Mutations in a nanobody against ornithine aminotransferase

The nanobody covers a patch of β-strands and adjoining loops on ornithine aminotransferase, where aliphatic side chains lie among histidines, lysines and arginines. All structures and binding outcomes here are computed predictions, and none comes from an experiment.

Target sequence: MLVIKPGQHGSTFGGYPLACAVSKASLEVIQEENLAQRSFVLGEKFRTALRNIQHPMLKLVRGKGLLNAIVVEPKNGYEAWDICLKLKDKGVLCKPTHRHIIRLAPPLVITEDQLMEVTDIINSVFNEI

Starting nanobody: DVQLQESGGGSVQAGGSLTLSCTASGLVSDLDYFGWYRQAPGKERELIATIIFGGIKFYKDSVQGRFIITRDNTGDNTKSTVTLQMNRLKPEDTAVYYCNTYSLVTDEDTWGQGTRVTVSS

Co-folded model of the target and the binder:
């Protein structure tokens, strides 16, 4: 077993692997910052759209980045579970929890257009009830 | 990072009242959801009362009208106190009562260790 590791020495020659390693680490940091910024921007747009839904059952919108939840007060025979069933019928999967909370956590790869489509579907479900 | 301390349990005769208290400490500013659960011997834990930021309250039918949940958020962002006023207690209310808080932001639950309530006839 070879234990050495040097880093991989295949790079002594002008510093190619060292220069590559520094460049790779810099790119990884930039990618992580870009994903965090993207998540923040999309999350703010998502929550803004949700807060514009004018419905008495929708009481609170909370979240950070793409981890979001809404709180609903049961009315007219509908609870969080029932709203989630209607969303599922329209292709939006969500998680009801603690009877009054609906978790909405879009994946990191969601596009802005897809995210806005989700908000339109949520709005349409509330307009039906 | 959030800790819950329940208090107020004990023994009471049927028809009596008790007030349970749950104090959350730590980073409580993001805690929008508190619930009281109970577990009687040999039974599953059940949610009996909920209070959510903005004043939403829910009660299980068996305690509706007898139990009142309230939350005091005044003062420091490092503590929040939720109470459960239990009136007209019945022997069927005998259980260990648990406070729960839940973060809408992080999807995390925190549970207290429980406080025992015994209602004798």
């Amino acid at each position: 077993m070879l234990v050495i590791k040097p880093g991989q020495h295949g790079s002594t020659f002008g510093g190619y692997p060292l220069a590559c390693a520094v460049s790779k680490a810099s790119l990884e940091v930039i990618q992580e910052e870009n994903l965090a910024q993207r998540s923040f921007v999309l999350g703010e747009k998502f929550r803004t759209a949700l807060r514009n839904i004018q419905h008495p059952m929708l009481k609170l919108v909370r979240g950070k980045g793409l981890l979001n939840a809404i709180v609903v007060e049961p009315k007219n025979g509908y609870e969080a579970w029932d709203i989630c069933l209607k969303l599922k019928d329209k292709g939006v999967l969500c998680k009801p929890t603690h009877r009054h909370i609906i978790r909405l956590a879009p994946p990191l790869v969601i596009t802005e257009d897809q995210l806005m489509e989700v908000t339109d579907i949520i709005n349409s479900v509330f307009n039906e009830i | 990072d959030v800790q819950l301390q329940e208090s107020g349990g004990g023994s009471v005769q049927a028809g009596g009242s008790l007030t349970l208290s749950c104090t959350a400490s730590g980073l409580v500013s993001d805690l929008d959801y508190f619930g009281w659960y109970r577990q009687a011997p040999g039974k599953e834990r059940e949610l009996i009362a909920t209070i959510i930021f903005g004043g939403i309250k829910f009660y299980k039918d068996s305690v509706q009208g007898r139990f009142i949940i309230t939350r005091d958020n005044t003062g420091d962002n490092t503590k929040s106190t939720v109470t459960l006023q239990m009136n007209r207690l019945k022997p069927e209310d005998t259980a260990v009562y648990y406070c729960n808080t839940y973060s809408l932001v992080t999807d995390e639950d925190t549970w207290g260790q429980g406080t025992r309530v015994t209602v004798s006839s």

Residues are numbered sequentially along each chain, not by an antibody scheme. Each mutant is made from the running best, initially the starting nanobody, and compared with it.

(1) The binder mutations I56V and Y102F together are strongly disfavored by the calculation. In the starting design, Ile56 in CDR2 touches target Lys59, while Tyr102 in CDR3 rests against target Thr97, His98 and Ile101 and hydrogen-bonds to Arg103. The mutant lacks a methyl group and a hydroxyl and has no reliable pose, but the two losses cannot be separated here.

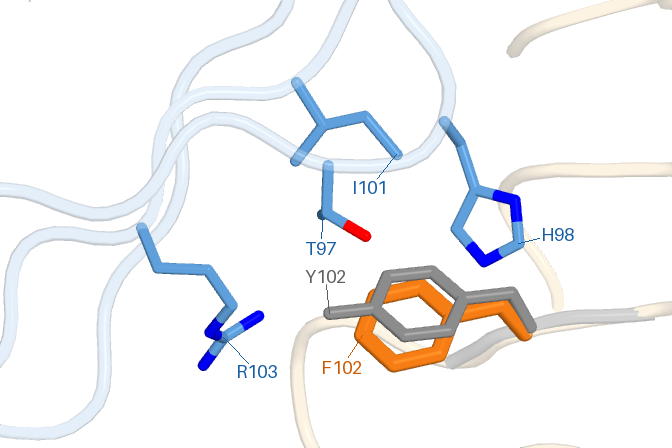
Y102F laid onto the earlier pose, with the old side chain gray, the new one orange, and target Thr97, His98, Ile101 and Arg103 blue. The close-ups each come from a single predicted structure, whose polar contacts are dashed; the text goes by what most predictions agree on, which may be fewer bonds.

(2) With N100F in CDR3, predicted affinity rises. Binder Asn100 only grazes target His98, whereas phenylalanine packs against it, as binder Tyr37 and Trp111 now do too. Binder Tyr33 gains a hydrogen bond to target His100, and binder Asp107 loses its salt bridge to target Arg103. Better enclosure of His98 probably accounts for the gain, and this mutant becomes the running best.

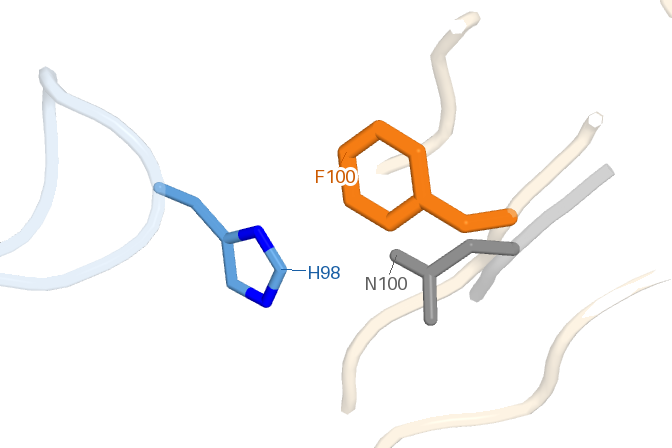
N100F beside target His98.

(3) Y102F alone makes predicted affinity fall sharply. No dependable pose remains, although phenylalanine keeps the ring that lay against target Thr97, His98 and Ile101. This points to the binder's tyrosine hydroxyl, plausibly through its hydrogen bond to target Arg103, and suggests that Y102F could suffice to explain mutant 1.

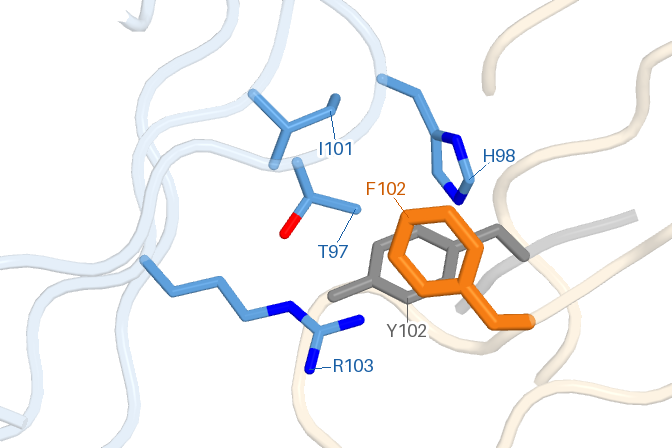
Y102F with target Thr97, His98, Ile101 and Arg103.

(4) The calculation strongly disfavors the CDR3 pair F100H and D109T. Both original residues meet target His98, Phe100 by packing and Asp109 by a hydrogen bond. A more polar ring and a shorter, uncharged side chain may suit that histidine less well, but the mutant cannot be placed with confidence and neither mutation is isolated.

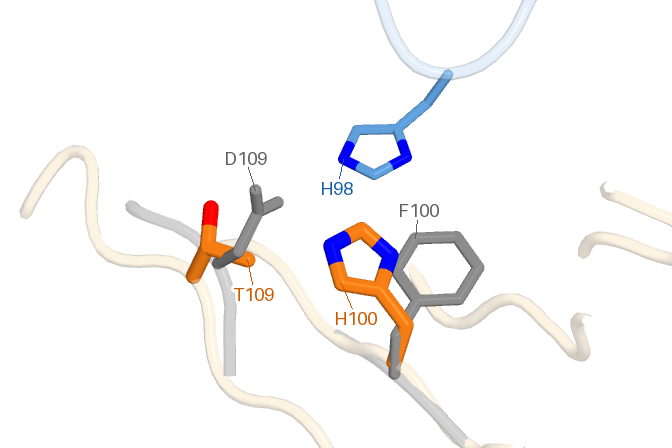
F100H and D109T laid onto the earlier pose, beside target His98.

(5) Combining F58D in CDR2 with Y102R lowers predicted affinity steeply. Binder Phe58 had covered target Val71, Glu73, Pro74 and His100, and no convincing pose survives. Aspartate would bring negative charge near target Glu73, and arginine positive charge near target Arg103, so either repulsion could add to the loss of two aromatic rings.

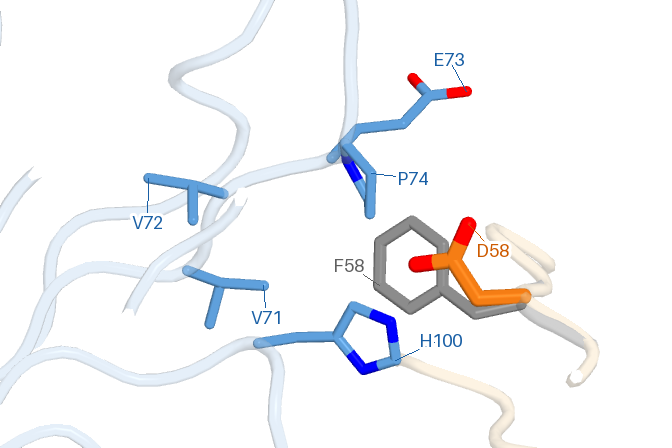
F58D laid onto the earlier pose, with target Val71, Glu73, Pro74 and His100.

(6) Y33W in CDR1 is heavily disfavored by the calculation. Binder Tyr33 touches target Ile101 and hydrogen-bonds to target His100 and the backbone of His98. The tryptophan mutant has no trustworthy pose, perhaps because the larger ring system does not fit this space.

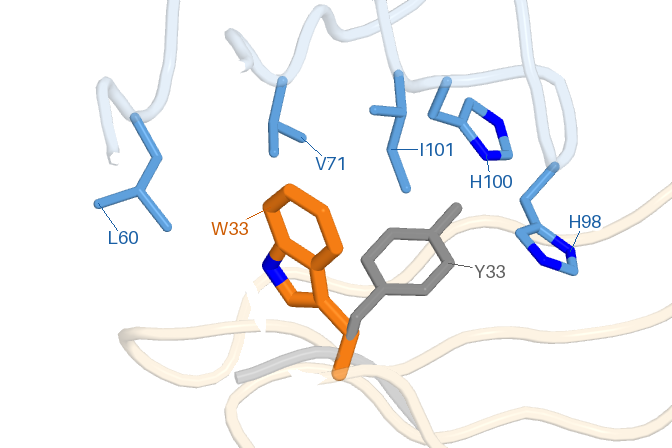
Y33W laid onto the earlier pose, with target Val71, His98, His100 and Ile101.

(7) G55E in CDR2 raises predicted affinity substantially. Neither glycine nor glutamate holds a steady contact with the target in these models. Elsewhere, binder Phe53, Ile56 and Leu104 gain packing against target Arg62, Leu60 and Leu67, respectively. Target Arg62 loses its salt bridge with binder Asp32 and its contact with Leu104, and the hydrogen bond from binder Tyr33 to target His100 disappears. These exchanges do not clearly explain the gain, though added negative charge may suit the basic surface. The running best now includes Glu55.

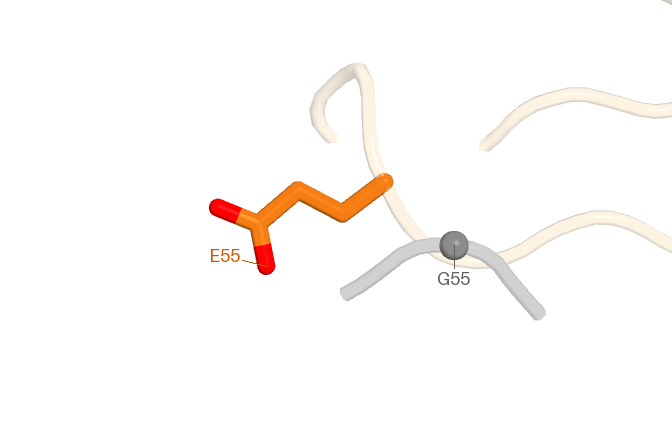
G55E, with no target residue close enough to be drawn.

(8) Y33F together with F100V is favored by the calculation. Binder Phe33 contacts target His98 and Ile101, where the tyrosine by now touched only Ile101, and Val100 still packs against His98. Binder Ile52 gains target His100 and Ile101, and Phe53 gains Ala69, while Ile56 leaves Leu60. The smaller side chains may let the surfaces settle closer, although neither mutation can be credited alone. Both are carried forward, and the model of this new running best also shows binder Glu55 in a salt bridge with target Arg62.

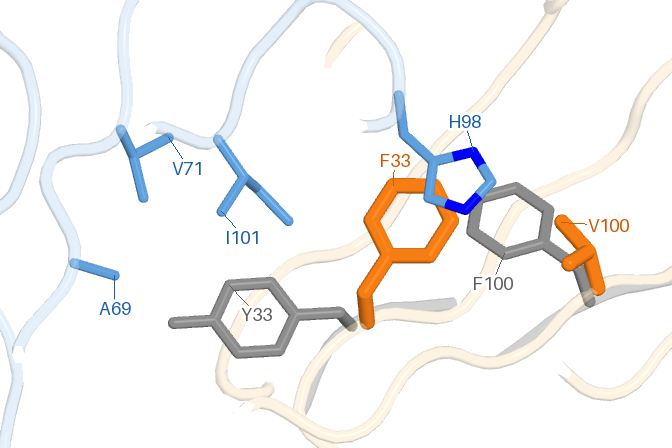
Y33F and F100V with target Ala69, Val71, His98 and Ile101.

(9) Predicted affinity falls a long way with F33Y and F58N. The restored binder tyrosine keeps the contacts with target His98 and Ile101. Asn58, however, touches only target His100, whereas Phe58 also reached Lys59, Val71 and Glu73. That lost packing is the likelier cause, though the pairing leaves this unproven.

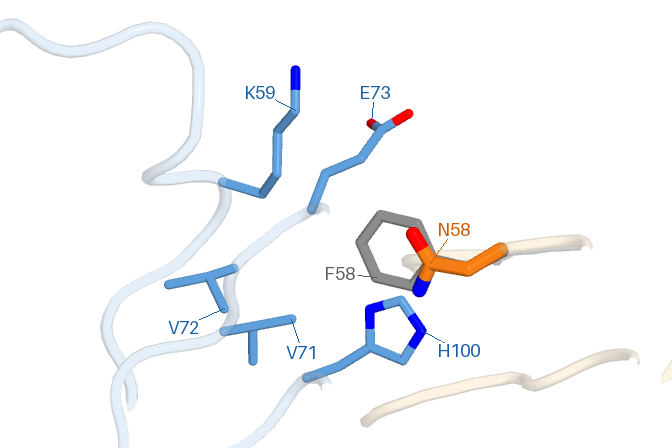
F58N with target Lys59, Val71, Glu73 and His100.

(10) F58K is disfavored by the calculation. Binder Lys58 forms a salt bridge with target Glu73 and still touches His100, but gives up Lys59 and Val71. Binder Ile56 picks up target Leu60 and Val71, while framework Leu47 loses target Arg99. An exposed ion pair apparently cannot repay the loss of a broad aromatic face.

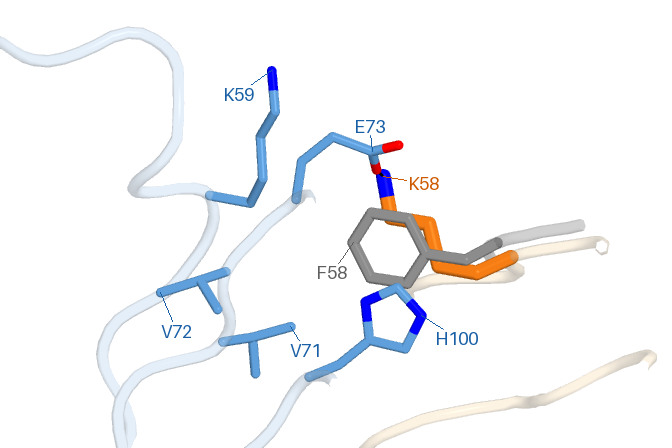
F58K with target Lys59, Val71, Glu73 and His100.

(11) For F33P with F58I, predicted affinity drops severely. The binder loses the rings that lay against target His98 and Ile101 and across the patch around Val71, and its pose becomes uncertain. Proline may distort CDR1, and isoleucine may cover too little surface, but their effects are not separable.

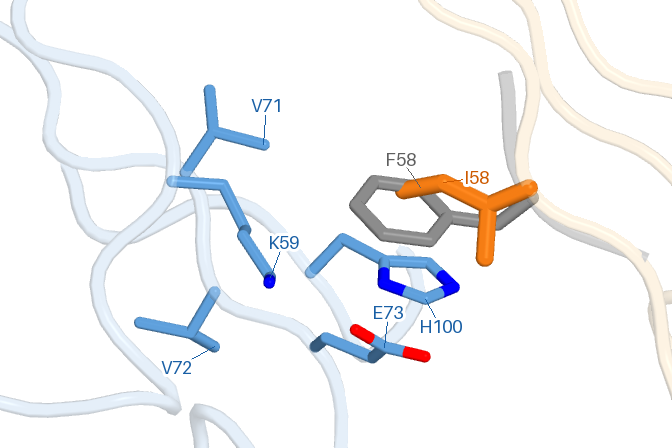
F58I laid onto the earlier pose, with target Lys59, Val71, Glu73 and His100.

(12) The reversion E55G is strongly disfavored by the calculation. It removes the binder's salt bridge to target Arg62, and glycine makes no lasting contact in its place. This agrees with mutant 7 and supports a role for the charge, though the flexibility of glycine may also matter.

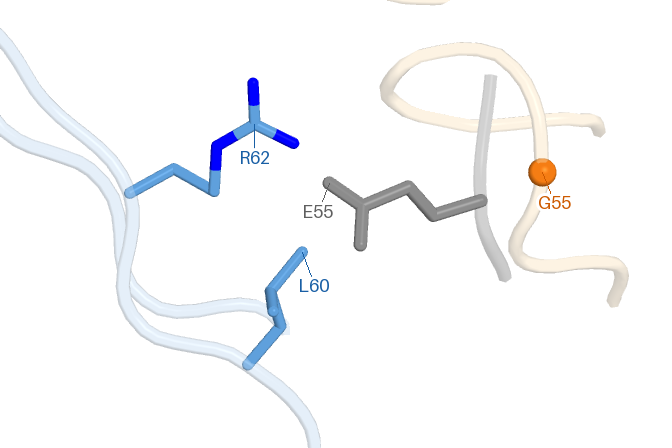
E55G with target Leu60 and Arg62.

(13) I52W in CDR2 brings a large fall in predicted affinity. Tryptophan retains target Val71 and Ile101 but loses His100. Binder Phe53 also parts from target Ala69 and Val71, and the salt bridge from binder Glu55 to target Arg62 breaks. The added bulk seems to displace the neighboring loop residues.

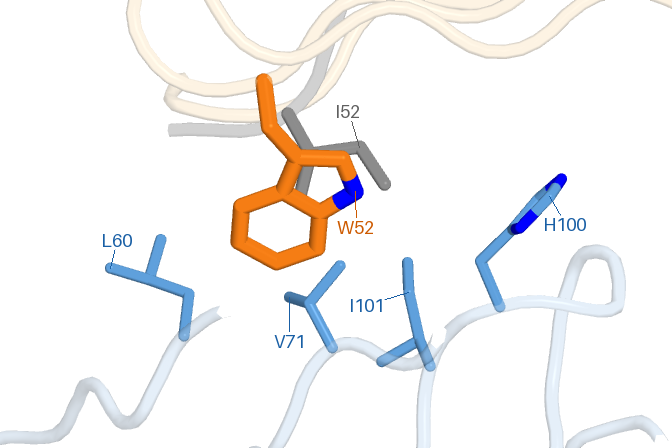
I52W with target Leu60, Val71, His100 and Ile101.

(14) When E55Q is paired with D107S in CDR3, predicted affinity falls. The binder's salt bridges to target Arg62 and Lys95 both become hydrogen bonds, and Ser107 still touches target Arg103. Neutral partners appear to serve these basic residues less well, though the share of each mutation is unknown.

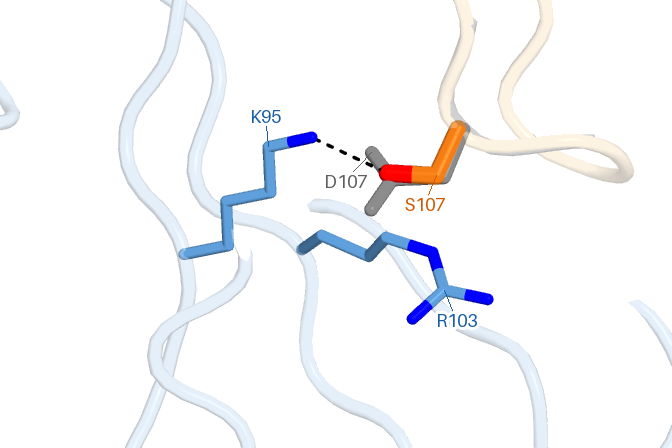
D107S with target Lys95 and Arg103, the old binder laid onto the new pose.

(15) The calculation disfavors F53I in CDR2 with L104S in CDR3 by a wide margin. Of target Leu60, Arg62, Ala69 and Val71, binder residue 53 keeps only Leu60. Binder Leu104 had packed against target Leu67, Asn68, Ala69 and Arg103, with a backbone hydrogen bond to Arg103, whereas serine touches only Arg62. The pose shifts, and binder Asp32 replaces Glu55 as the salt-bridge partner of target Arg62. Reduced hydrophobic cover at either position could be responsible.

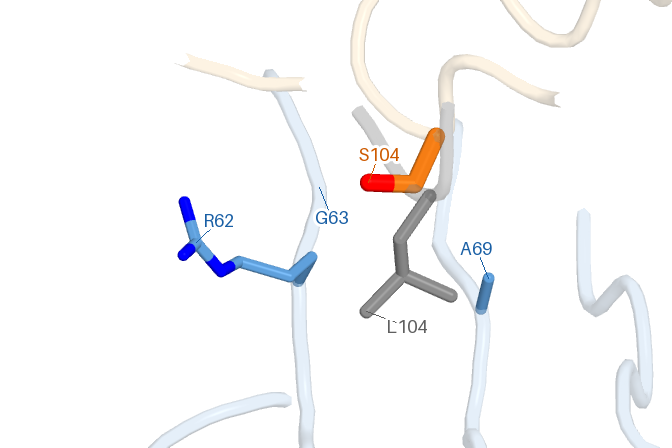
L104S with target Arg62, Gly63 and Ala69, the old binder laid onto the new pose.

The best design overall is mutant 8, which differs from the start by Y33F, G55E and N100V. Its interface is modeled with confidence, and its predicted affinity is far above that of the starting nanobody.

Final nanobody: DVQLQESGGGSVQAGGSLTLSCTASGLVSDLDFFGWYRQAPGKERELIATIIFGEIKFYKDSVQGRFIITRDNTGDNTKSTVTLQMNRLKPEDTAVYYCVTYSLVTDEDTWGQGTRVTVSS

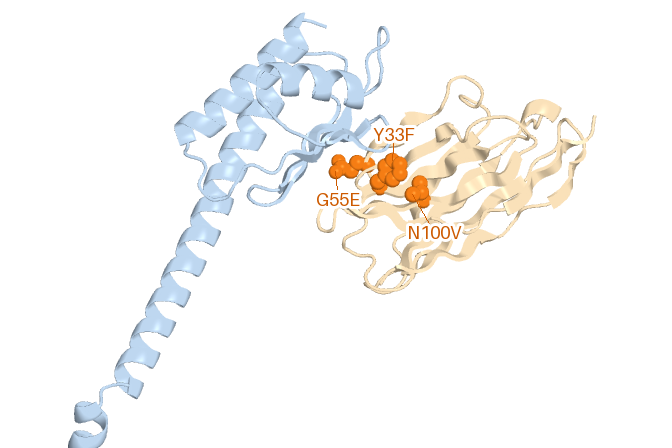
The final complex, with the target pale blue, the binder pale orange and the side chains that differ from the start as orange spheres.

On this target, the predictions favor hydrophobic cover of the strands, with Phe53, Phe58 and a compact Ile52 around target Val71, and Leu104 over target Leu67 and Ala69. They favor surrounding target His98 with binder Phe33, Tyr37, Tyr102, Asp109 and a nonpolar residue at position 100. Tyrosine is preferred to phenylalanine at binder position 102, although its hydrogen bond to target Arg103 is not seen in the final model. Acidic side chains suit the basic residues, most clearly Glu55 opposite target Arg62 and, less certainly, Asp107 opposite target Lys95. The predictions argue against tryptophan at binder positions 33 and 52, glycine at 55, and trading the ring at 58 for lysine. From paired mutations only, they also caution against smaller residues at 53, 58 and 104.